# Fitting a helical minibinder to an anti-sigma factor antagonist

The starting design is an 80-residue minibinder that lays two helices against its target, a bacterial anti-sigma factor antagonist. All the structures and binding outcomes here come from computation, and none has been measured.

Target sequence: MSSLSFLEKTYLNWSVLSVDGQIDSKTVGEFKEALDQKLLTSKCLAIDLTLVRFMSSAGLRALLVLHHQTSSQGLSLVFVGINEDIQDVMRVTGFHQHFTLVSSLDELQPAVQ

Starting binder sequence: MTKKEKKELIKMIEVMEELFEIIFEGYMRLKREVRRLEREGDEKNAYRLKRYERYLPSMRENLKEMSSELNASIFELLNN

Predicted complex (target, then binder):
Amino acid sequence: MSSLSFLEKTYLNWSVLSVDGQIDSKTVGEFKEALDQKLLTSKCLAIDLTLVRFMSSAGLRALLVLHHQTSSQGLSLVFVGINEDIQDVMRVTGFHQHFTLVSSLDELQPAVQ
Amino acid sequence: MTKKEKKELIKMIEVMEELFEIIFEGYMRLKREVRRLEREGDEKNAYRLKRYERYLPSMRENLKEMSSELNASIFELLNN
Repeated sequence: MSSLSFLEKTYLNWSVLSVDGQIDSKTVGEFKEALDQKLLTSKCLAIDLTLVRFMSSAGLRALLVLHHQTSSQGLSLVFVGINEDIQDVMRVTGFHQHFTLVSSLDELQPAVQ
Repeated sequence: MTKKEKKELIKMIEVMEELFEIIFEGYMRLKREVRRLEREGDEKNAYRLKRYERYLPSMRENLKEMSSELNASIFELLNN
């Protein structure tokens, strides 16, 4: 029924992973795999969620895990375009506390190692 | 932590994530319905709206506590 699409590009030295679709119990596995691959290959990650309308709690936890992993490795991470409904959920669950969030790619500063 | 302990922790986390997701989705549906009823402002829905609003604070607090415990377990796994 649902599926995710991924587009990769480089922007201002950020390795950008753009995600299109819904992140739910059926697709969260694909999402986690994509995040793991970017973590293996990038020092400065931008996860663009502008086209993501819905995210399950497992999806949000995948973002938290990614944040933990990048922090422990001294890597840079930013989340882009998370909509207001998802941000409200992040406040309820406490996920947002240490995330770097921007509204669009245009707001990114050049990545610094 | 041993390999066996890690496997058991992973199994526990998987069960807890499934339970949390069910409750989380229920909370989000209820919250969206409250927003919709408030926008309508229809007196016909006053009783239902009052009931739903009574549930939200305790559900929110329970989810926050469950999320905190689950996150701590996940970080324990990742750090070992």

From helix 1, the binder's Glu17 forms a salt bridge with the target's Arg61, while its Phe20, Glu21, Phe24 and Tyr27 cover a target surface that includes Ser57, Val89 and Val92. From helix 2, Leu70, Asn71 and Ile74 gather around the same arginine, and Ser67 hydrogen-bonds to the backbone of target Thr93. Farther along, the binder's Phe75, Leu78 and Asn79 meet target His68.

Each round makes replacements in the best binder so far, called the reference, and is judged against it.

## The target's surface from Asp85 to Phe95

What does Lys31Arg/Arg60Gly do to binding? It strengthens predicted binding, and the pair enters the reference. The binder's Lys31 only grazes target Asp88, whereas Arg31 forms salt bridges with Asp85 and Asp88 and rests on Val89. Binder position 60 just brushes target Val92 before and after. Arginine's broad charged group suits neighbouring carboxylates, though neither replacement is tested alone.

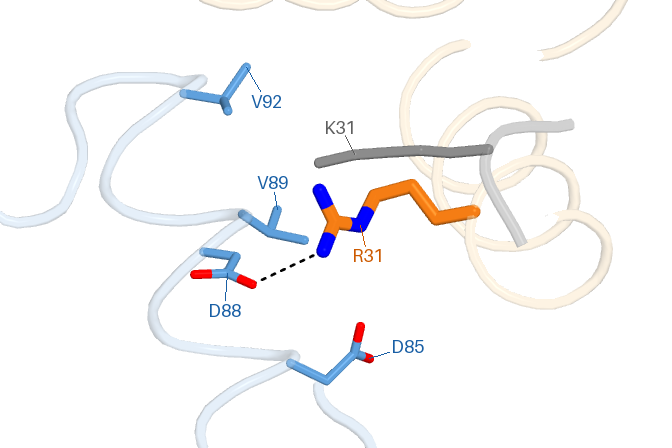
Lys31Arg is shown near target Asp85, Asp88, Val89 and Val92, with the old side chain gray, the new one orange and target residues blue. Each close-up shows one of several predicted models, with close polar atoms joined by dashes; only those that persist from model to model count as bonds in the text.

Is Glu17Asp/Lys64Phe enhancing, neutral or detrimental for affinity? It is predicted to be strongly detrimental, so the reference stands. There, Glu17 pairs with target Arg61, and Lys64 lightly touches target Val92, Thr93 and Gly94. The variant cannot be placed reliably on the target. Aspartate, one carbon shorter, may struggle to reach the arginine, but either replacement could be responsible.

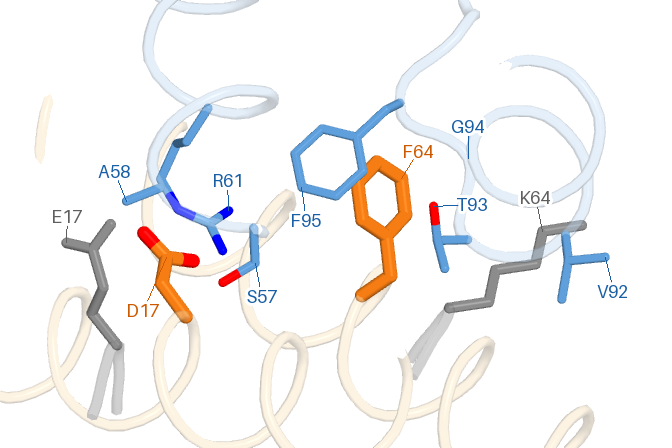
Glu17Asp/Lys64Phe is laid onto the earlier design's pose, near target Arg61, Thr93 and Gly94.

Does Glu8Ala make the binder hold the target better? Yes, predicted binding goes up, and Ala8 is kept. Neither side chain at this helix 1 position makes a lasting target contact. Elsewhere, binder Phe24 gains packing against target Phe95, and binder Tyr27 against target Thr93. Alanine favors helices and might help indirectly, but no contact of its own explains the gain.

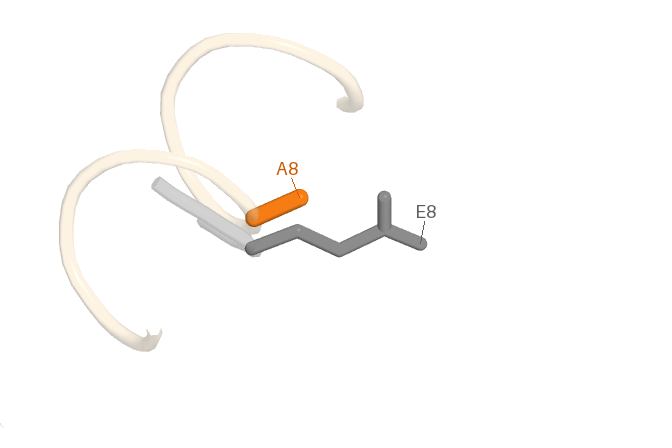
Glu8Ala is shown with no target residue close enough to draw.

What happens to binding with Leu63Met/Ser67Ala? It weakens sharply in the prediction, and both are dropped. In the reference's helix 2, Leu63 rests on target Thr93, and Ser67 skims target Arg61, Thr93, Gly94 and Phe95. The variant has no dependable bound arrangement. Methionine is more flexible than leucine and alanine lacks serine's hydroxyl, so either could loosen the fit.

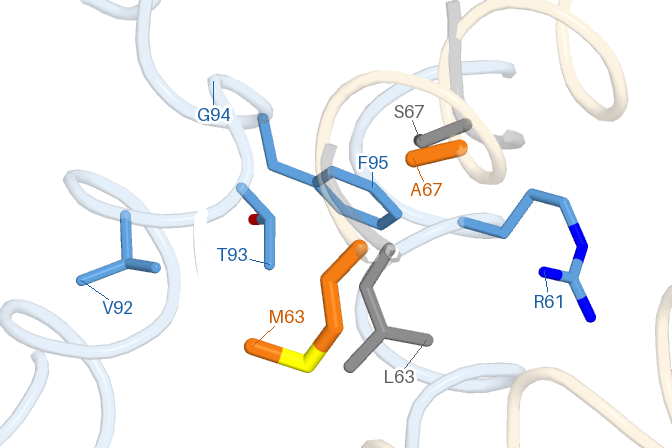
Leu63Met/Ser67Ala appears beside target Arg61 and the stretch from Val92 to Phe95.

## The target's Arg61 and the hydrophobic patch beside it

How would you classify Ile74Glu: enhancing, neutral or detrimental? It is detrimental to computed affinity and is not kept. The binder's Ile74 lies against target Arg61, and glutamate trades that packing for a salt bridge. Helix 1 gains contacts around target Phe54, Ser56 and Ser57, but its Phe20 and Phe24 lose target Phe95. The new charge pair may not repay the lost nonpolar contact.

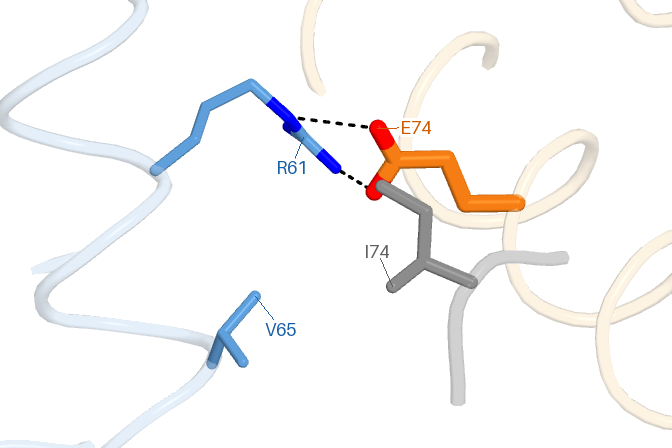
Ile74Glu is shown with target Arg61 and Val65.

Does Phe24Ile/Asn79Leu improve binding? No, it is predicted to bind far worse, and the reference stays. The binder's Phe24 spreads across target Ser56, Ser57, Leu60, Val89, Thr93 and Phe95, while the smaller isoleucine scarcely reaches Ser57 and Val89. At binder position 79, leucine gives up asparagine's hydrogen bond to target His68. An underfilled patch and a missing polar contact could both contribute.

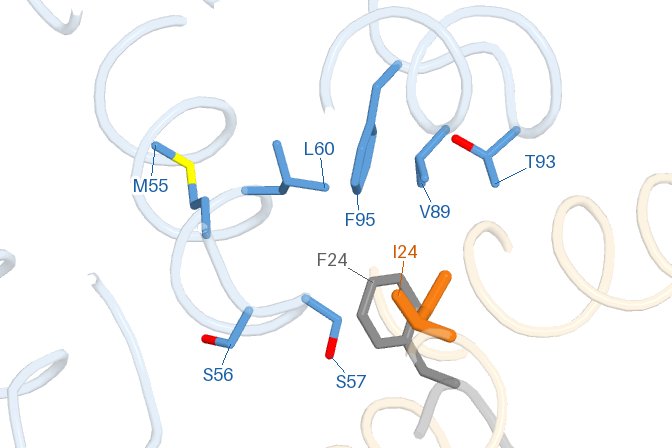
Phe24Ile sits among target Ser57, Leu60, Val89, Thr93 and Phe95.

What does Glu17Asp/Lys64Phe do now that the reference carries Ala8? It again greatly weakens predicted binding and is set aside. Glu17 still bridges to target Arg61 in this reference, and Lys64 now lies on target Thr93 and Gly94 and hydrogen-bonds to the backbone of Arg91. Both replacements thus alter interacting residues, and no trustworthy pose emerges to separate their effects.

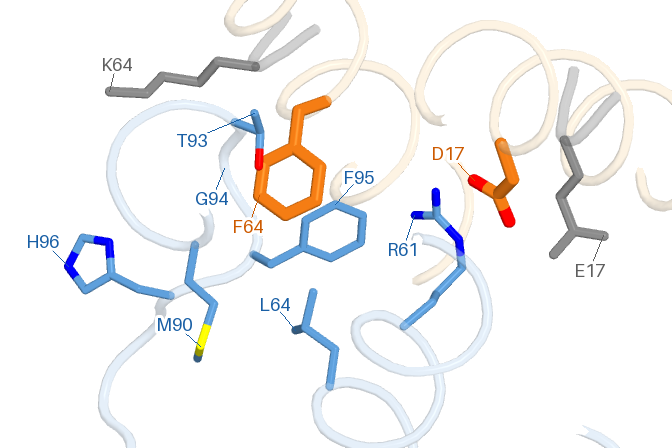
Glu17Asp/Lys64Phe is overlaid on the earlier design's pose, with target Arg61, Thr93, Gly94 and Phe95.

Is Leu70Glu helpful, neutral or harmful to affinity? It is very harmful in the model and is discarded. The binder's Leu70 leans on target Arg61, and glutamate forms a salt bridge there instead. Helix 1 picks up contacts near target Ser56, but its Phe20 and Phe24 again lose target Phe95. As at binder position 74, the arginine seems better served by a nonpolar neighbour than by another acid.

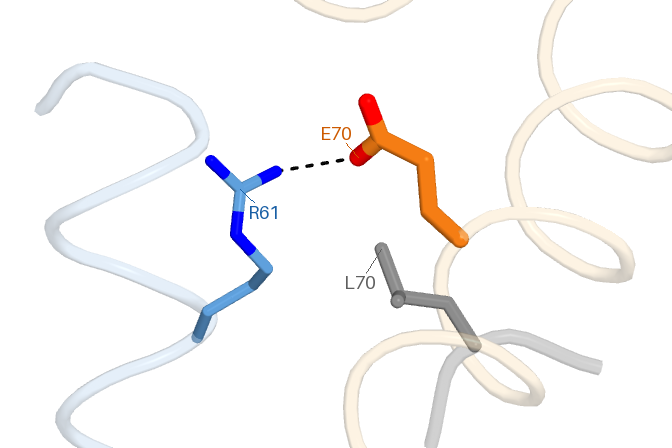
Leu70Glu is drawn next to target Arg61.

Does Asn71Tyr give tighter binding? No, predicted binding is far worse, so Asn71 stays. This helix 2 asparagine hydrogen-bonds to target Arg61 and touches Leu64, and tyrosine retains only the Leu64 contact. Despite some new packing along helix 1, the binder's Phe20 and Phe24 come away from target Phe95. The bulky ring probably cannot put a hydrogen-bonding group where the amide sits.

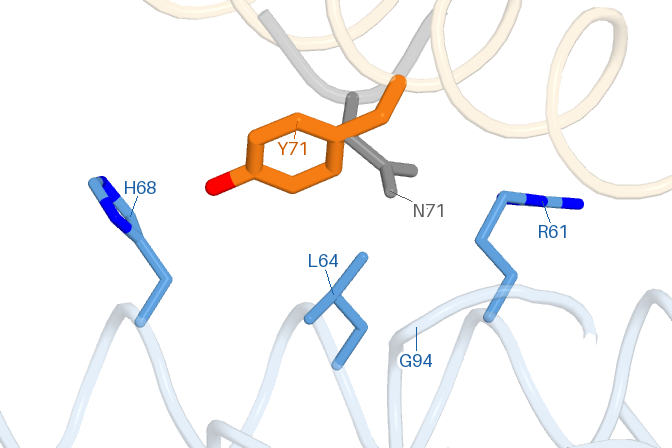
Asn71Tyr appears with target Arg61, Leu64, His68 and Gly94.

## The target's His68, Gly94 loop and Arg61

What does Arg35Lys/Asn79Asp do to binding? It strengthens modelled binding, and both are carried forward. Lys35 preserves the salt bridge from helix 1 to target Asp85, and Asp79 preserves the hydrogen bond to target His68. Binder Leu78 also gains target Val65, and binder Glu21 bonds to the backbone of target Ser57. A carboxylate may suit the histidine better, but the contacts do not settle the cause.

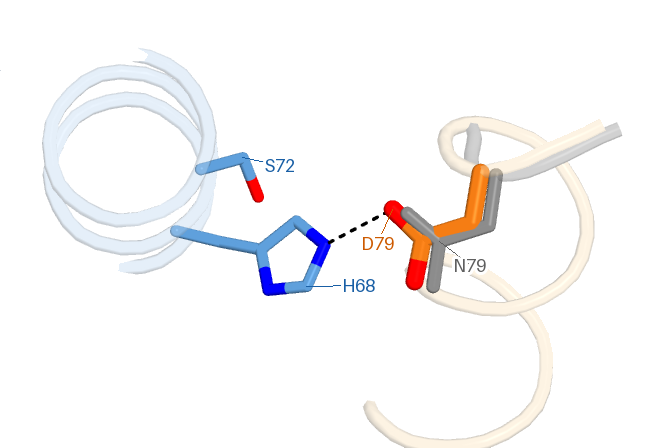
Asn79Asp is shown near target His68 and Ser72.

Would you call Lys64Phe/Ser67Asn enhancing, neutral or detrimental? It enhances predicted affinity and becomes the reference. Phe64 covers target Thr93 and Gly94, as lysine does. Where Ser67 simply rests on target Gly94, Asn67 hydrogen-bonds to Arg61 and to the backbones of Thr93 and Gly94, and lies against Phe95. Binder Glu21 meanwhile loses its bonds to target Ser57. An amide both donates and accepts hydrogen bonds, which plausibly suits this spot, but the gain belongs to the pair.

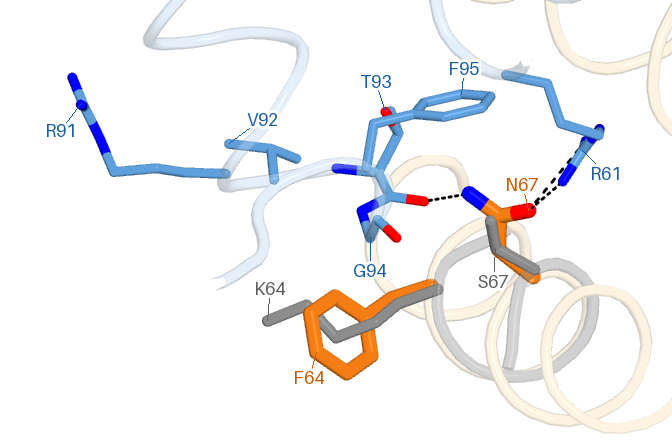
Lys64Phe/Ser67Asn is shown with target Arg61 and the stretch from Arg91 to Phe95.

Does Glu17Asp/Asn71Thr help the binder bind? No, computed binding falls steeply, and the pair is dropped. The binder's Glu17 and Asn71 hold target Arg61 from different helices, by a salt bridge and a hydrogen bond. Both replacements shorten the reach of a polar group and might release the arginine, though the variant's placement is too uncertain to confirm it.

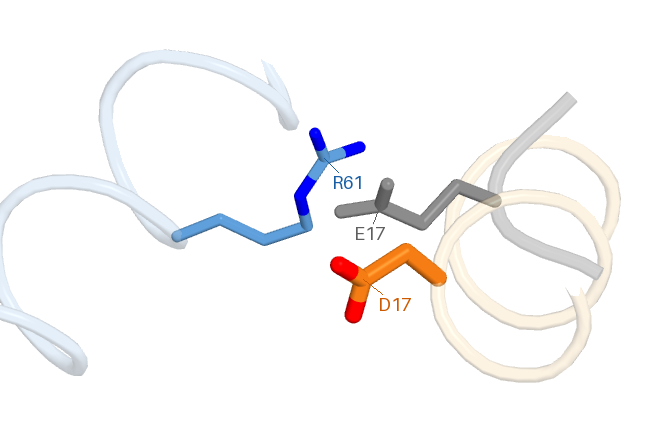
Glu17Asp is drawn beside target Arg61.

How does Phe64Trp/Phe75Arg affect binding? It severely weakens predicted binding, leaving the reference unchanged. The binder's Phe64 lies on target Thr93 and Gly94, and its Phe75 on target Leu64 and His68. No convincing complex emerges for the variant. Tryptophan may be too large beside the loop, or a positive charge may be unwelcome beside Leu64.

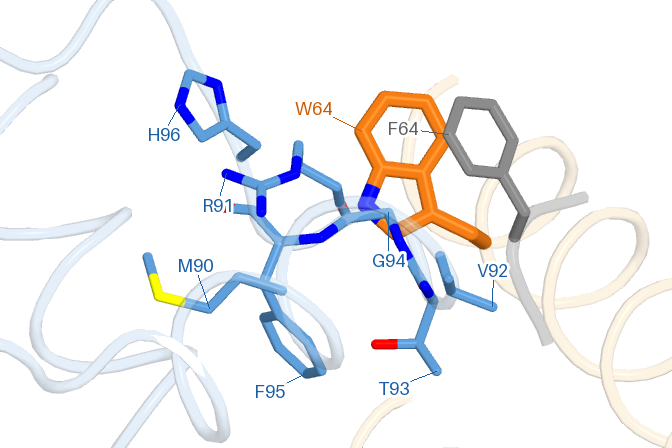
Phe64Trp is laid onto the earlier design's pose, alongside target Met90 through His96.

Is Glu17Asp/Tyr27Phe favorable, neutral or unfavorable? It is highly unfavorable for modelled affinity and is not adopted. In the reference, Glu17 pairs with target Arg61 and Tyr27 touches target Thr93; the variant's contacts cannot be read reliably. Losing the tyrosine hydroxyl may matter. Still, every variant with Asp17 fares badly, which casts suspicion on the shorter acid without isolating it.

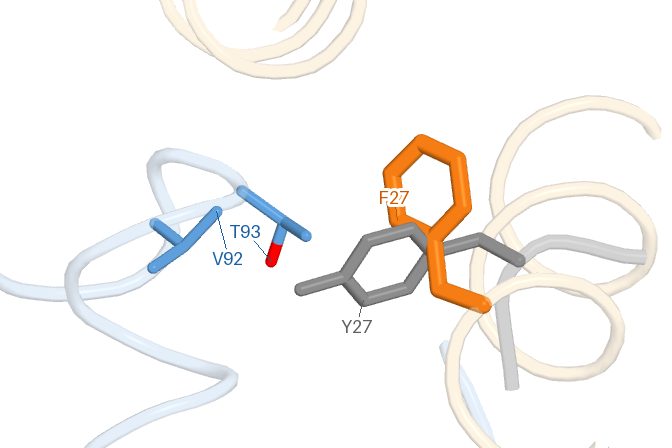
Tyr27Phe is overlaid on the earlier design's pose, near target Val92 and Thr93.

## Along the target's helix from Ser57 to His68

Does Glu21Asp/Arg32Asn make binding stronger? No, predicted binding stays about the same, and the reference is retained. Asp21 hydrogen-bonds to target Ser57, which Glu21 now only grazes, while Asn32 gives up Arg32's faint touch on target Phe54. These helix 1 contacts may count for little, or the changes may offset each other.

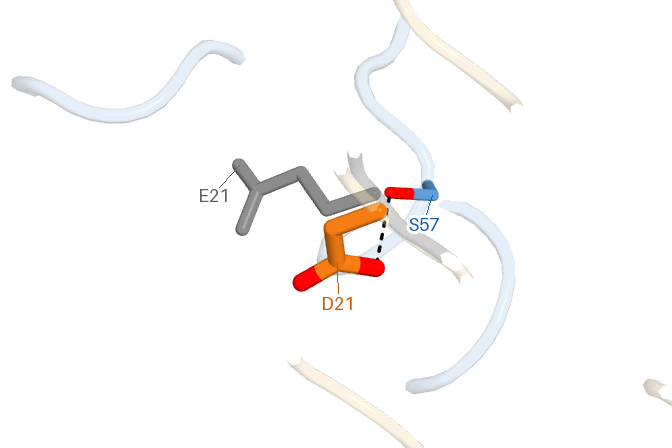
Glu21Asp is shown with target Ser57.

What does Asn71Gln/Phe75Thr do to binding? Nothing notable; predicted binding holds steady, and the pair is not taken up. Gln71 maintains the hydrogen bond to target Arg61 and adds packing on Leu64, while Thr75 keeps target His68 but loses Leu64. Glutamine may make up for the missing ring, and unlike tyrosine or threonine it preserves an amide at position 71.

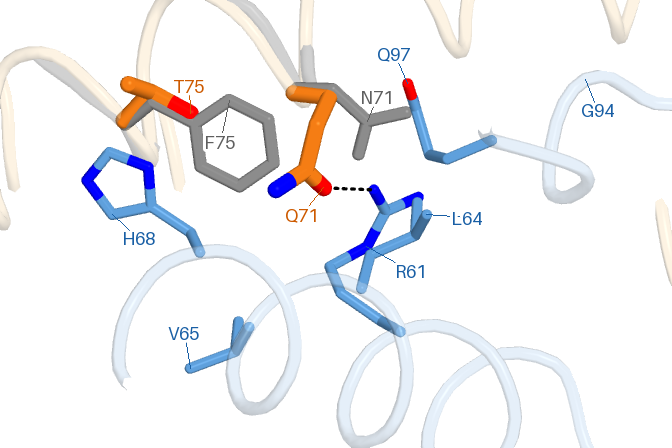
Asn71Gln/Phe75Thr appears near target Arg61, Leu64, Val65 and His68.

Is Gly60Trp/Phe75Tyr enhancing, neutral or detrimental? The prediction is strongly detrimental, and neither is kept. The binder's Gly60 sits just within reach of target Val92 and Thr93, and its Phe75 covers target Leu64 and His68. The variant has no well-defined pose, so crowding by tryptophan and an awkwardly buried tyrosine hydroxyl are only possibilities.

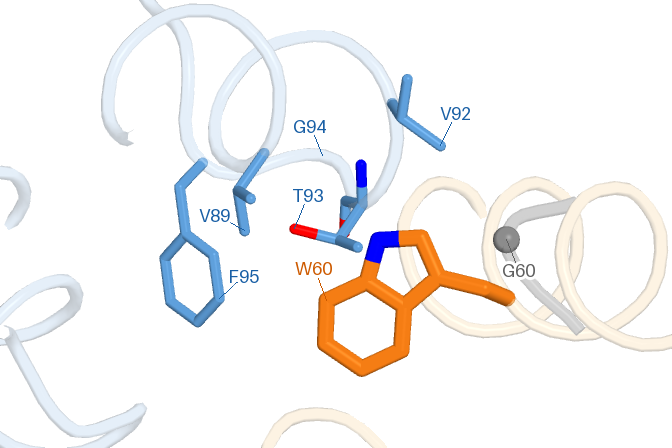
Gly60Trp is laid onto the earlier design's pose, near target Val89, Val92 and Thr93.

Does Ile74Glu improve binding in the present reference? No, it is again predicted to bind worse, and Ile74 remains. This time glutamate keeps the packing on target Arg61 and adds a salt bridge, so the contacts alone do not explain the loss. The cost of stripping water from a carboxylate could account for both results at this position.

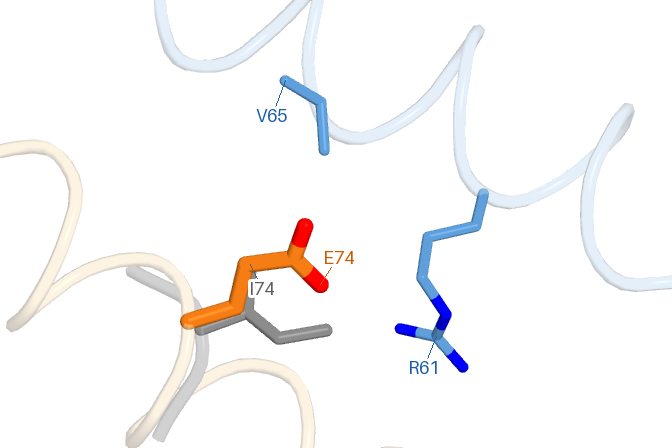
Ile74Glu is drawn alongside target Arg61 and Val65.

## The whole interface

The best design carries Glu8Ala/Lys31Arg/Arg35Lys/Arg60Gly/Lys64Phe/Ser67Asn/Asn79Asp. It is predicted to bind far better than the start, with a confidently modelled interface.

Final binder sequence: MTKKEKKALIKMIEVMEELFEIIFEGYMRLRREVKRLEREGDEKNAYRLKRYERYLPSMGENLFEMNSELNASIFELLDN

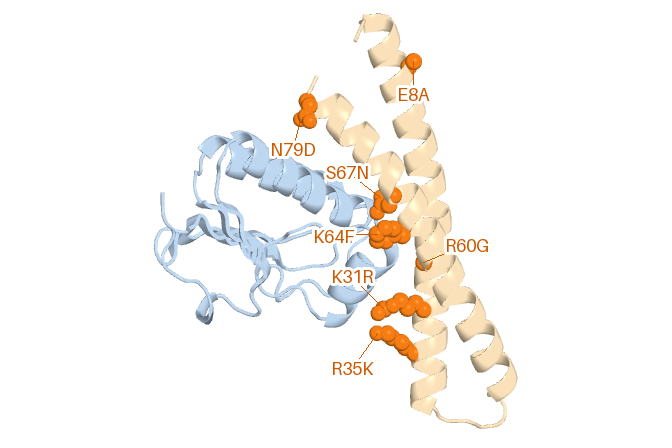
The final complex shows the target in pale blue and the binder in pale orange, with side chains that differ from the start as orange spheres.

On helix 1, the predictions favor aromatic packing flanked by charges. The binder's Phe24 fills the patch around target Leu60, Val89 and Phe95, supported by binder Phe20, Tyr27 and Met28. Basic residues at 31 and 35 meet the target's Asp85 and Asp88, and glutamate at 17 reaches target Arg61. Away from the interface, alanine is preferred to glutamate at 8.

On helix 2, they favor surrounding target Arg61 with amides at 67 and 71 and nonpolar side chains at 70 and 74. The binder's Leu63 and Phe64 cover the region of target Thr93, while its Phe75 and Leu78 pack against target His68 and its Asp79 hydrogen-bonds to that histidine.

The predictions argue most directly against glutamate at 70 or 74, even with a new salt bridge, and against tyrosine at 71. Paired replacements also counsel caution about aspartate at 17, a smaller side chain at 24, tryptophan at 60 or 64, and removing the polar group at 67 or 79.